Substitutions in a minibinder against a Methanomassiliicoccales zinc-binding protein

The target is a zinc-binding protein from Methanomassiliicoccales, or possibly one domain of it. The binder is a 90-residue minibinder.

Target sequence: MSEEVDVVICSGYSPGARVLRAAVREASKKERIRMVTVAPALAEIPKAVEEMRALAGRCVVVVDGCEGFCGLQTLMRYGVNPVGKLMLNQYAMVSDKAVQLESEKIVKLVQEARSKCGKA

Starting binder sequence: GKKVDLKRLIREEMPKYHDMAEELRRKIEDVADELAEKGLDRIKRVLEFEENGQKVEAHAEVYRDGNYVIVTLRDDEGDDPGIIAAKIPQ

Co-folded model of the target and the binder:
Amino acid sequence: MSEEVDVVICSGYSPGARVLRAAVREASKKERIRMVTVAPALAEIPKAVEEMRALAGRCVVVVDGCEGFCGLQTLMRYGVNPVGKLMLNQYAMVSDKAVQLESEKIVKLVQEARSKCGKA
Amino acid sequence: GKKVDLKRLIREEMPKYHDMAEELRRKIEDVADELAEKGLDRIKRVLEFEENGQKVEAHAEVYRDGNYVIVTLRDDEGDDPGIIAAKIPQ
Repeated sequence: MSEEVDVVICSGYSPGARVLRAAVREASKKERIRMVTVAPALAEIPKAVEEMRALAGRCVVVVDGCEGFCGLQTLMRYGVNPVGKLMLNQYAMVSDKAVQLESEKIVKLVQEARSKCGKA
Repeated sequence: GKKVDLKRLIREEMPKYHDMAEELRRKIEDVADELAEKGLDRIKRVLEFEENGQKVEAHAEVYRDGNYVIVTLRDDEGDDPGIIAAKIPQ
């Protein structure tokens, strides 16, 4: 049984942010994932705020690409408690090896999250 | 009314993105200014910049959605959700 997991990510276009998005994309080939970025909600776009509030009823993990924890901080602002959290390694550049490594971590995070959400 | 200064709007009123190259930020600001100047609803641009000695391309799309301006950036491999958004002052 494959239940969709929401993966909330920080926004940006640094090497770390690009590795993050590519890794989530790769993980989505193996697991049902919905990628959600935080910038529209931080700008208070009504649809994005509604989506963020609606995460409270879903199986949610957060993946951040820097020590600013923008993804986690945004979830906390909207009272959403993720069932899993991951901070990527720091990268100076995008590489296939970095994307592969982080993708494997994300797949495991999603599998663990789905198990936790199923027990509830 | 006065034209919306989208360049200033993106720079000053949106959350700062510490993990974005300054050259890319400036180019995005220029695209937003062009959108406002020409009265367009949407612009697509391929933006090139250097990062850690490497040439990088960002496929930028800047568009209006009601009272907001949205920027999406994607690499060559796929779509990214909107990663810069600003509310346009009324």

The site on the target comprises the loop from Ser11 to Ser14, a helix bearing Pro15, Arg18, Arg21 and Arg25, the stretch from Ala39 to Pro46, and a loop carrying Ala92 and Met93. Every structure and binding outcome described here is computed, not measured.

Each mutant is compared with the parent, the best design up to that point. Substituted residues belong to the binder, and the residues they contact belong to the target.

(1) Asp79Asn removes the charge from a loop residue that grazes target Arg25. Here the substitution is predicted to lower binding, and the parent stays. The mutant cannot be placed reliably on the target, so its contacts are unknown. The acid may help attract the arginine-rich helix even without a close contact.

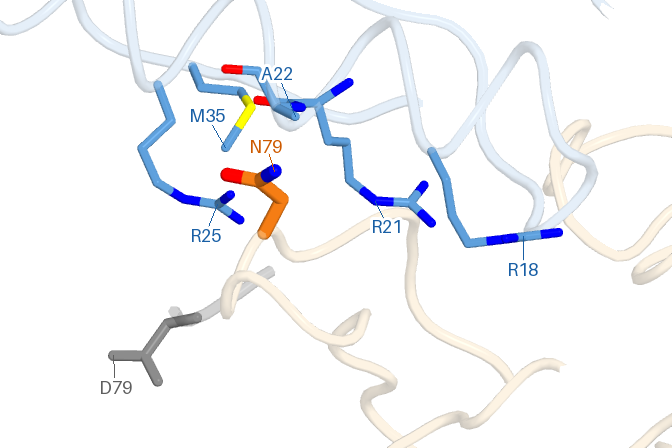
Asp79Asn, overlaid on the parent's pose near Arg21 and Arg25, with the old side chain gray, the new one orange and target residues blue. Throughout, dashed lines are the polar contacts of just the one model drawn; some don't hold up in repeat predictions, and the text doesn't count them.

(2) Gly82Thr adds a branched side chain in strand 4, where the glycine makes no persistent target contact. The binder bearing it is predicted to stick less well than the parent and is dropped. Its binding position is again uncertain. Threonine may need more room, or a different backbone shape, than this position allows.

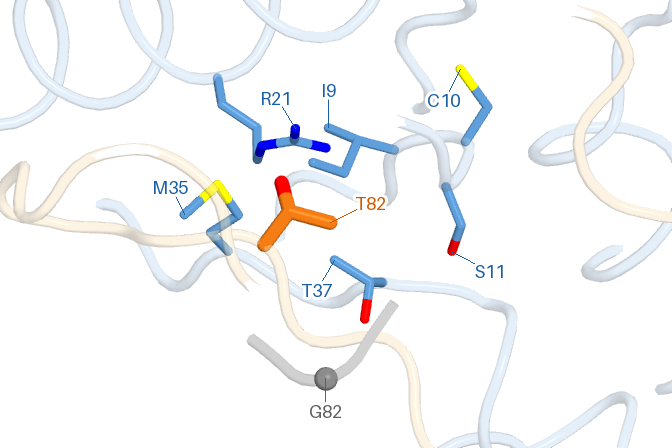
Gly82Thr, overlaid on the parent's pose near target Ser11, Arg21, Met35 and Thr37.

(3) Phe49Tyr adds a hydroxyl to a strand 1 ring that rests against target Tyr13. Modelling suggests better binding, and the mutant becomes the parent. The tyrosine keeps the same packing and forms no new hydrogen bond to the target, so the contacts do not explain the gain. A more polar ring edge may suit a partly exposed position.

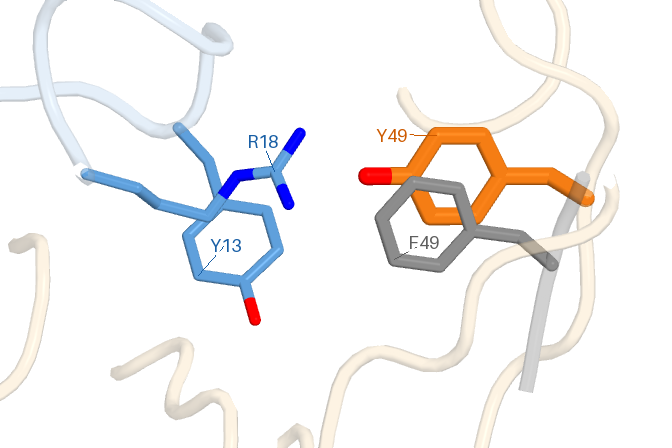
Phe49Tyr with target Tyr13 and Arg18.

(4) Glu51Ile replaces a strand 1 acid that lies against target Pro15 and forms a salt bridge with Arg18. The substitution is predicted to be unfavorable for binding and is not kept. Isoleucine still touches Pro15 but cannot pair with Arg18, and binder Asp80 loses its salt bridge to Arg25. New hydrogen bonds from binder Lys16 and Asp19 to the target backbone apparently fail to repay the lost charge pairs.

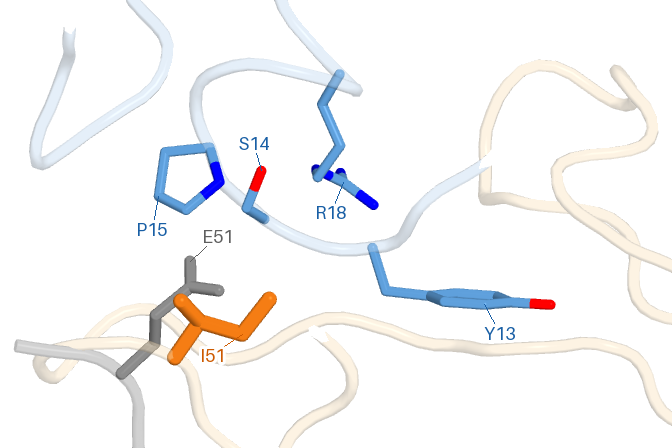
Glu51Ile with target Tyr13, Pro15 and Arg18.

(5) Leu73Arg puts a charge in strand 3, where the leucine packs against target Tyr13. This mutant is expected to show much weaker binding than the parent and is discarded. No dependable binding arrangement emerges. Arginine probably disrupts the nonpolar seat for Tyr13 and may be repelled by nearby target Arg18 and Arg21.

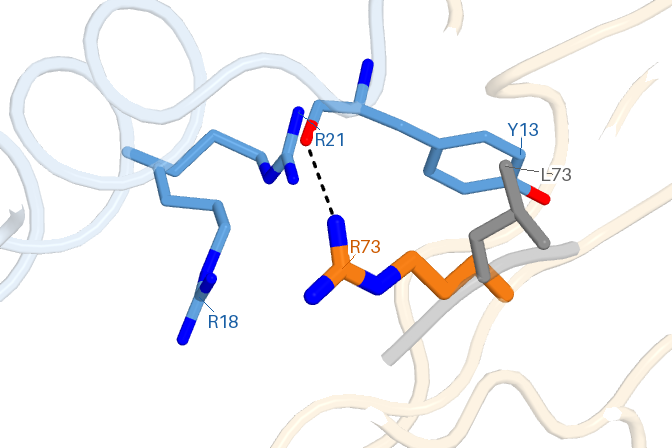
Leu73Arg with target Tyr13, Arg18 and Arg21.

(6) Asp75Pro alters a loop residue that, in the current parent, hydrogen-bonds to target Tyr13 through both backbone and side chain and touches Arg18. Here the substitution raises predicted binding and is carried forward. Proline gives up those bonds and packs against both Tyr13 and Arg18. Binder Asp80 gains contact with Arg21, while binder Asp19 loses a hydrogen bond to Ser14. The proline ring plausibly extends the nonpolar surface around Tyr13 and stiffens the loop.

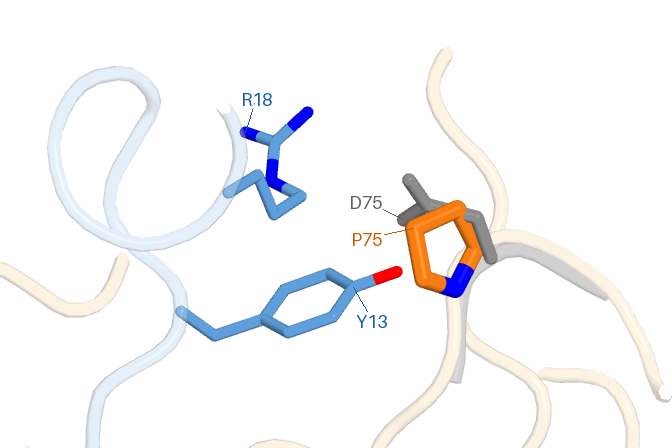
Asp75Pro with target Tyr13 and Arg18.

(7) Gln54Glu adds a charge to a strand 2 residue that only brushes target Met93. The binder bearing it is predicted to stick about as well as the parent, which is retained. The light contact persists, and binder Asp19 regains its bond to Ser14. This peripheral position seems to accept either amide or acid.

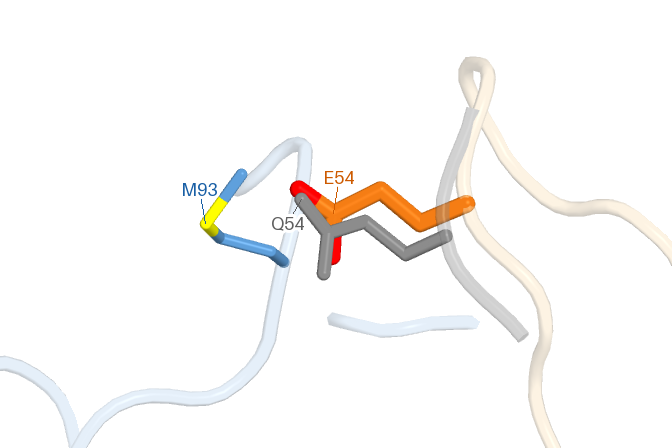
Gln54Glu with target Met93.

(8) Glu13Gln neutralizes a helix 1 residue with no lasting target contact. The calculation suggests essentially unchanged binding, so the parent stays. Glutamine also makes no steady contact, consistent with a charge too remote to matter.

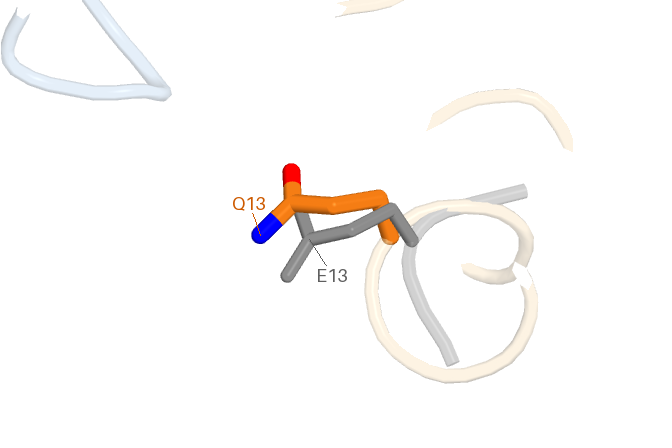
Glu13Gln, with no target residue near enough to draw.

(9) Ile70Val shortens a strand 3 side chain that just reaches target Ile45. The substitution is predicted to be roughly neutral for binding and is not adopted. Valine loses that touch. Binder Asp19 and Ile83 gain contacts with the Ser11 to Ser14 loop, while packing by binder Asp80 on Arg21 and Ile83 on Ala39 disappears. The missing methyl group probably contributes little.

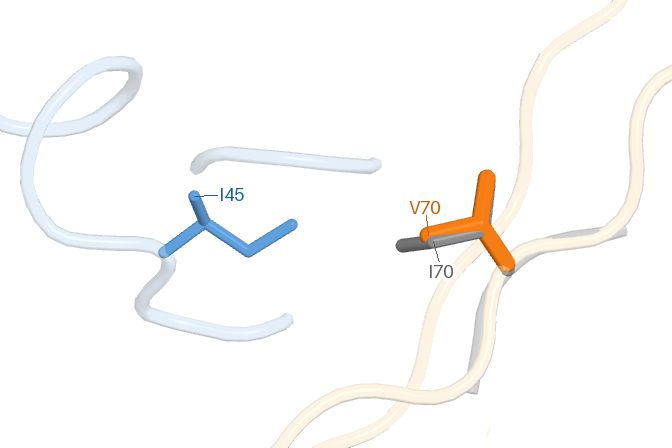
Ile70Val with target Ile45.

(10) Ile83Val trims a strand 4 residue that sits against target Ala39. This mutant is expected to bind on par with the parent, which remains in place. Valine packs against Pro40 instead and makes a backbone hydrogen bond to Ser11. Binder Asp19 adds contacts from Gly12 to Ser14, and binder Asp80 loses its packing on Arg21. Either branched nonpolar side chain seems to suit this patch.

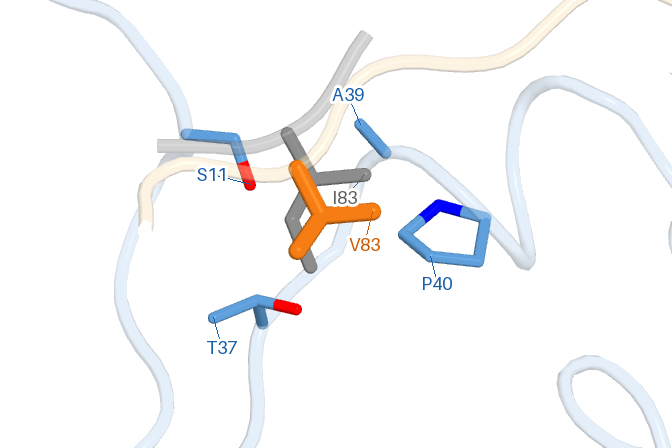
Ile83Val with target Ser11, Ala39 and Pro40.

(11) Ala85Met enlarges a strand 4 residue in light contact with target Ala39, Pro40, Ala43 and Ile45. Here the substitution sharply lowers predicted binding and is rejected. The binder shifts on the target, leaving methionine without a stable contact. Binder Tyr17 leaves Ala39, binder Tyr68 loses its bond to the Glu44 backbone, and binder Pro75 leaves Tyr13, although binder Asp19 regains its bond to Ser14. The space probably fits a methyl group and little more.

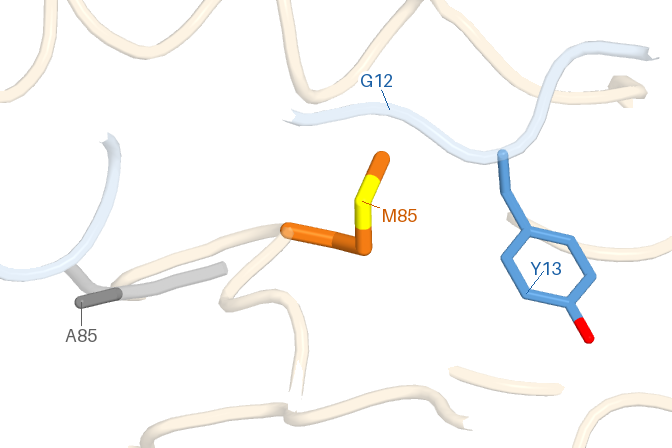
Ala85Met, with the parent overlaid on the mutant's pose and target Gly12 and Tyr13 drawn.

(12) Pro15Arg replaces a proline in binder helix 1 that has no regular contact with the target. The binder bearing it is predicted to stick better and becomes the new parent. Arginine makes no steady contact either, but binder Tyr17 moves from Ala39 to Gly12, and binder Ile83 gains a backbone hydrogen bond to Ser11. The effect is presumably indirect: removing proline may let the helix end and the following loop settle differently.

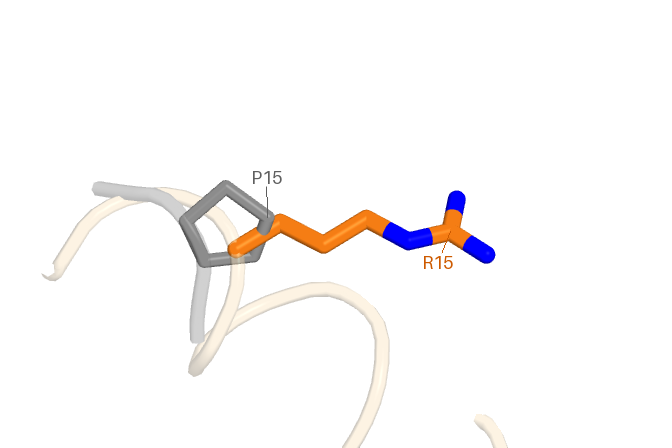
Binder Pro15Arg, with no target residue within drawing range.

(13) Glu57Ile changes a strand 2 residue whose backbone hydrogen-bonds to target Tyr13. Modelling suggests poorer binding, and the parent stands. The backbone bond survives, so the contacts do not account for the decline. Losing a negative charge, or exposing a nonpolar side chain to water, may be responsible.

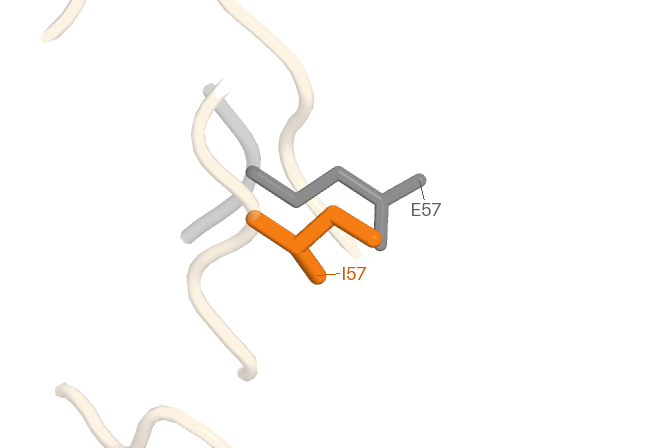
Glu57Ile, with no target residue close enough to be shown.

(14) Asp41Asn neutralizes a loop residue that makes no consistent target contact. The substitution is predicted to be unfavorable for binding and is set aside. Asparagine likewise stays clear of the target, leaving the result unexplained by contacts.

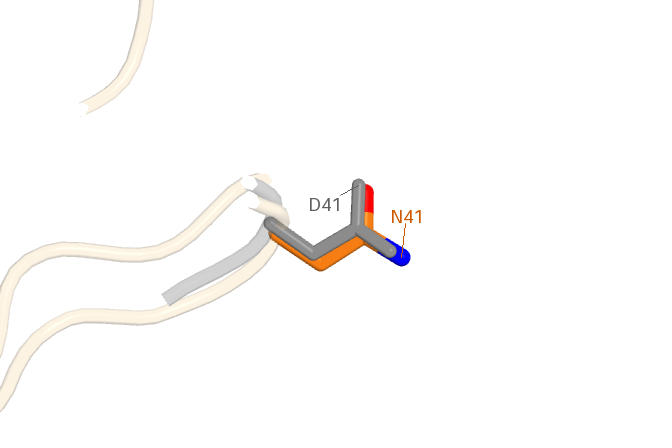
Asp41Asn, with no target residue nearby to draw.

(15) Ile83Asn places an amide where isoleucine now packs against target Ala39 and Pro40 and bonds to Ser11 through its backbone. This mutant is expected to show far weaker binding than the parent and is dropped. Asparagine exchanges those contacts for hydrogen bonds to the Gly12 backbone and Arg21 and packing on Tyr13, and binder Asp19 bonds to Ser14. Since valine is tolerated here, nonpolar contact with Ala39 or Pro40 appears to be worth more than extra hydrogen bonds.

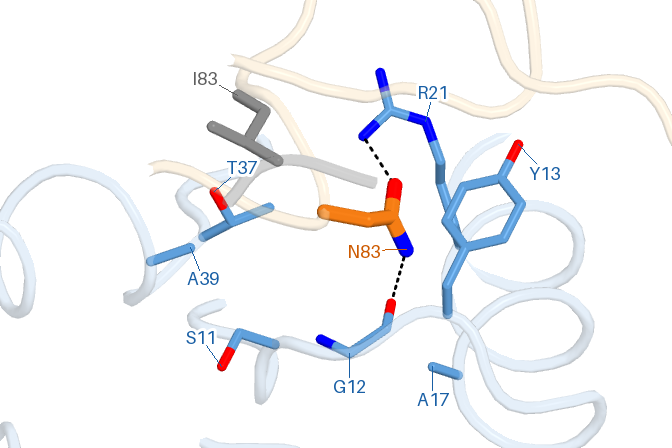
Ile83Asn with target Ser11, Gly12, Tyr13, Arg21 and Ala39.

(16) Arg74His alters a strand 3 residue whose backbone hydrogen-bonds to target Tyr13. Here the substitution greatly lowers predicted binding and is not kept. Histidine loses the bond and only skims Tyr13. Binder Tyr17 returns from Gly12 to Ala39 and binder Ile83 loses its bond to Ser11, while binder Asp19 gains bonds to Ser14. Arginine may hold its strand in the position that the backbone bond requires.

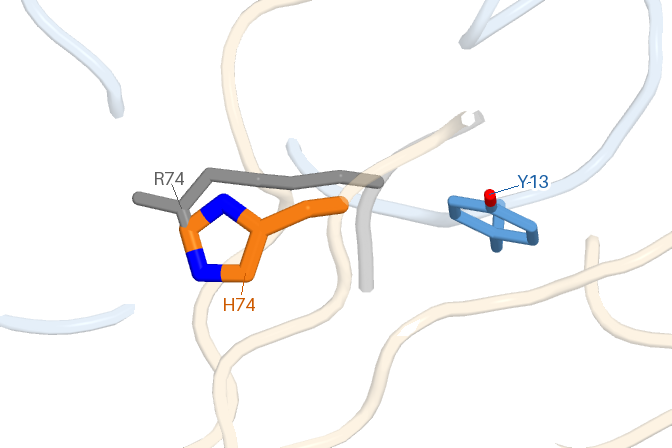
Arg74His with target Tyr13.

(17) Glu51Asp shortens the acid that touches target Pro15 and pairs with Arg18. The binder bearing it is predicted to stick much less well than the parent, which is retained. Aspartate keeps the salt bridge but no longer reaches Pro15, and binder Pro75 loses contact with Arg18. Together with Glu51Ile, this suggests that the position needs both the charge and the length of glutamate.

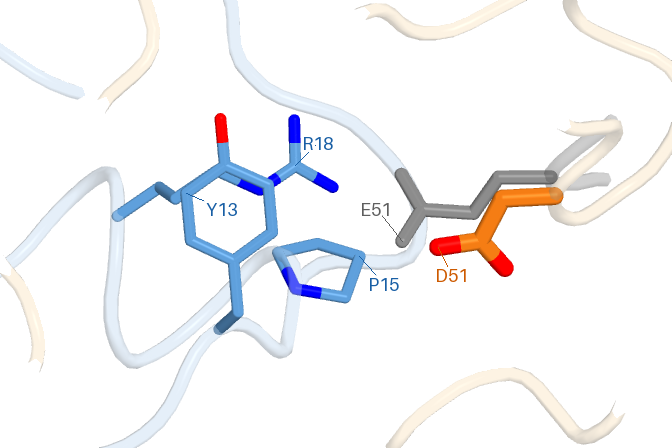
Glu51Asp with target Tyr13, Pro15 and Arg18.

The best design is the mutant from paragraph 12, which combines Phe49Tyr, Asp75Pro and Pro15Arg. It is predicted to bind far better than the starting binder, and its interface is modelled with confidence.

Final binder sequence: GKKVDLKRLIREEMRKYHDMAEELRRKIEDVADELAEKGLDRIKRVLEYEENGQKVEAHAEVYRDGNYVIVTLRPDEGDDPGIIAAKIPQ

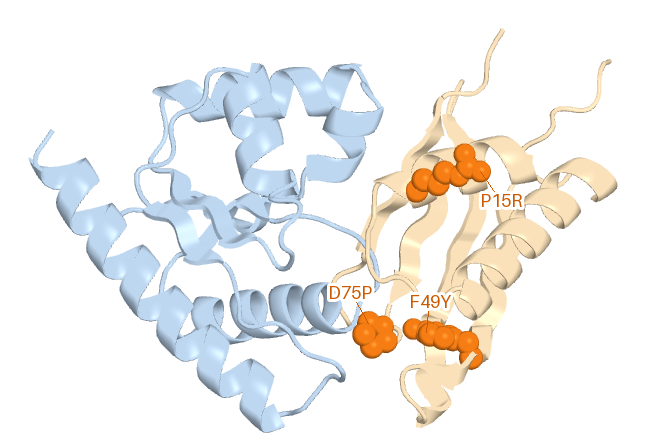
The final complex, with the target pale blue, the binder pale orange and the side chains that differ from the start as orange spheres.

The predictions favor a binder that encloses target Tyr13 in a largely nonpolar seat. Binder Met20, Leu24, Tyr49, Ala58, Leu73 and Pro75 provide it, while the backbones of binder Glu57 and Arg74 add hydrogen bonds. Tyrosine is preferred to phenylalanine at 49, and proline to aspartate at 75. The target's arginine-rich helix is best met by acids: a glutamate at binder position 51 that spans Pro15 and Arg18, Asp80 paired with Arg25, and Asp79 nearby. The nonpolar patch around target Ala39 and Pro40 suits isoleucine or valine at binder position 83 and a small residue at 85. At the margins, binder Tyr17 rests on Ser11 and Gly12, and binder Tyr68 and Asn52 bond to the backbones of Glu44 and Ala92.

On the binder, the predictions argue against a positive charge at 73, histidine at 74, a shorter or uncharged side chain at 51, an amide at 83, and added bulk at 82 or 85. They tolerate conservative changes at 13, 54 and 70. Side chains away from the target can still matter, since the computed results favor arginine over proline at 15 and favor keeping the acids at 41 and 57.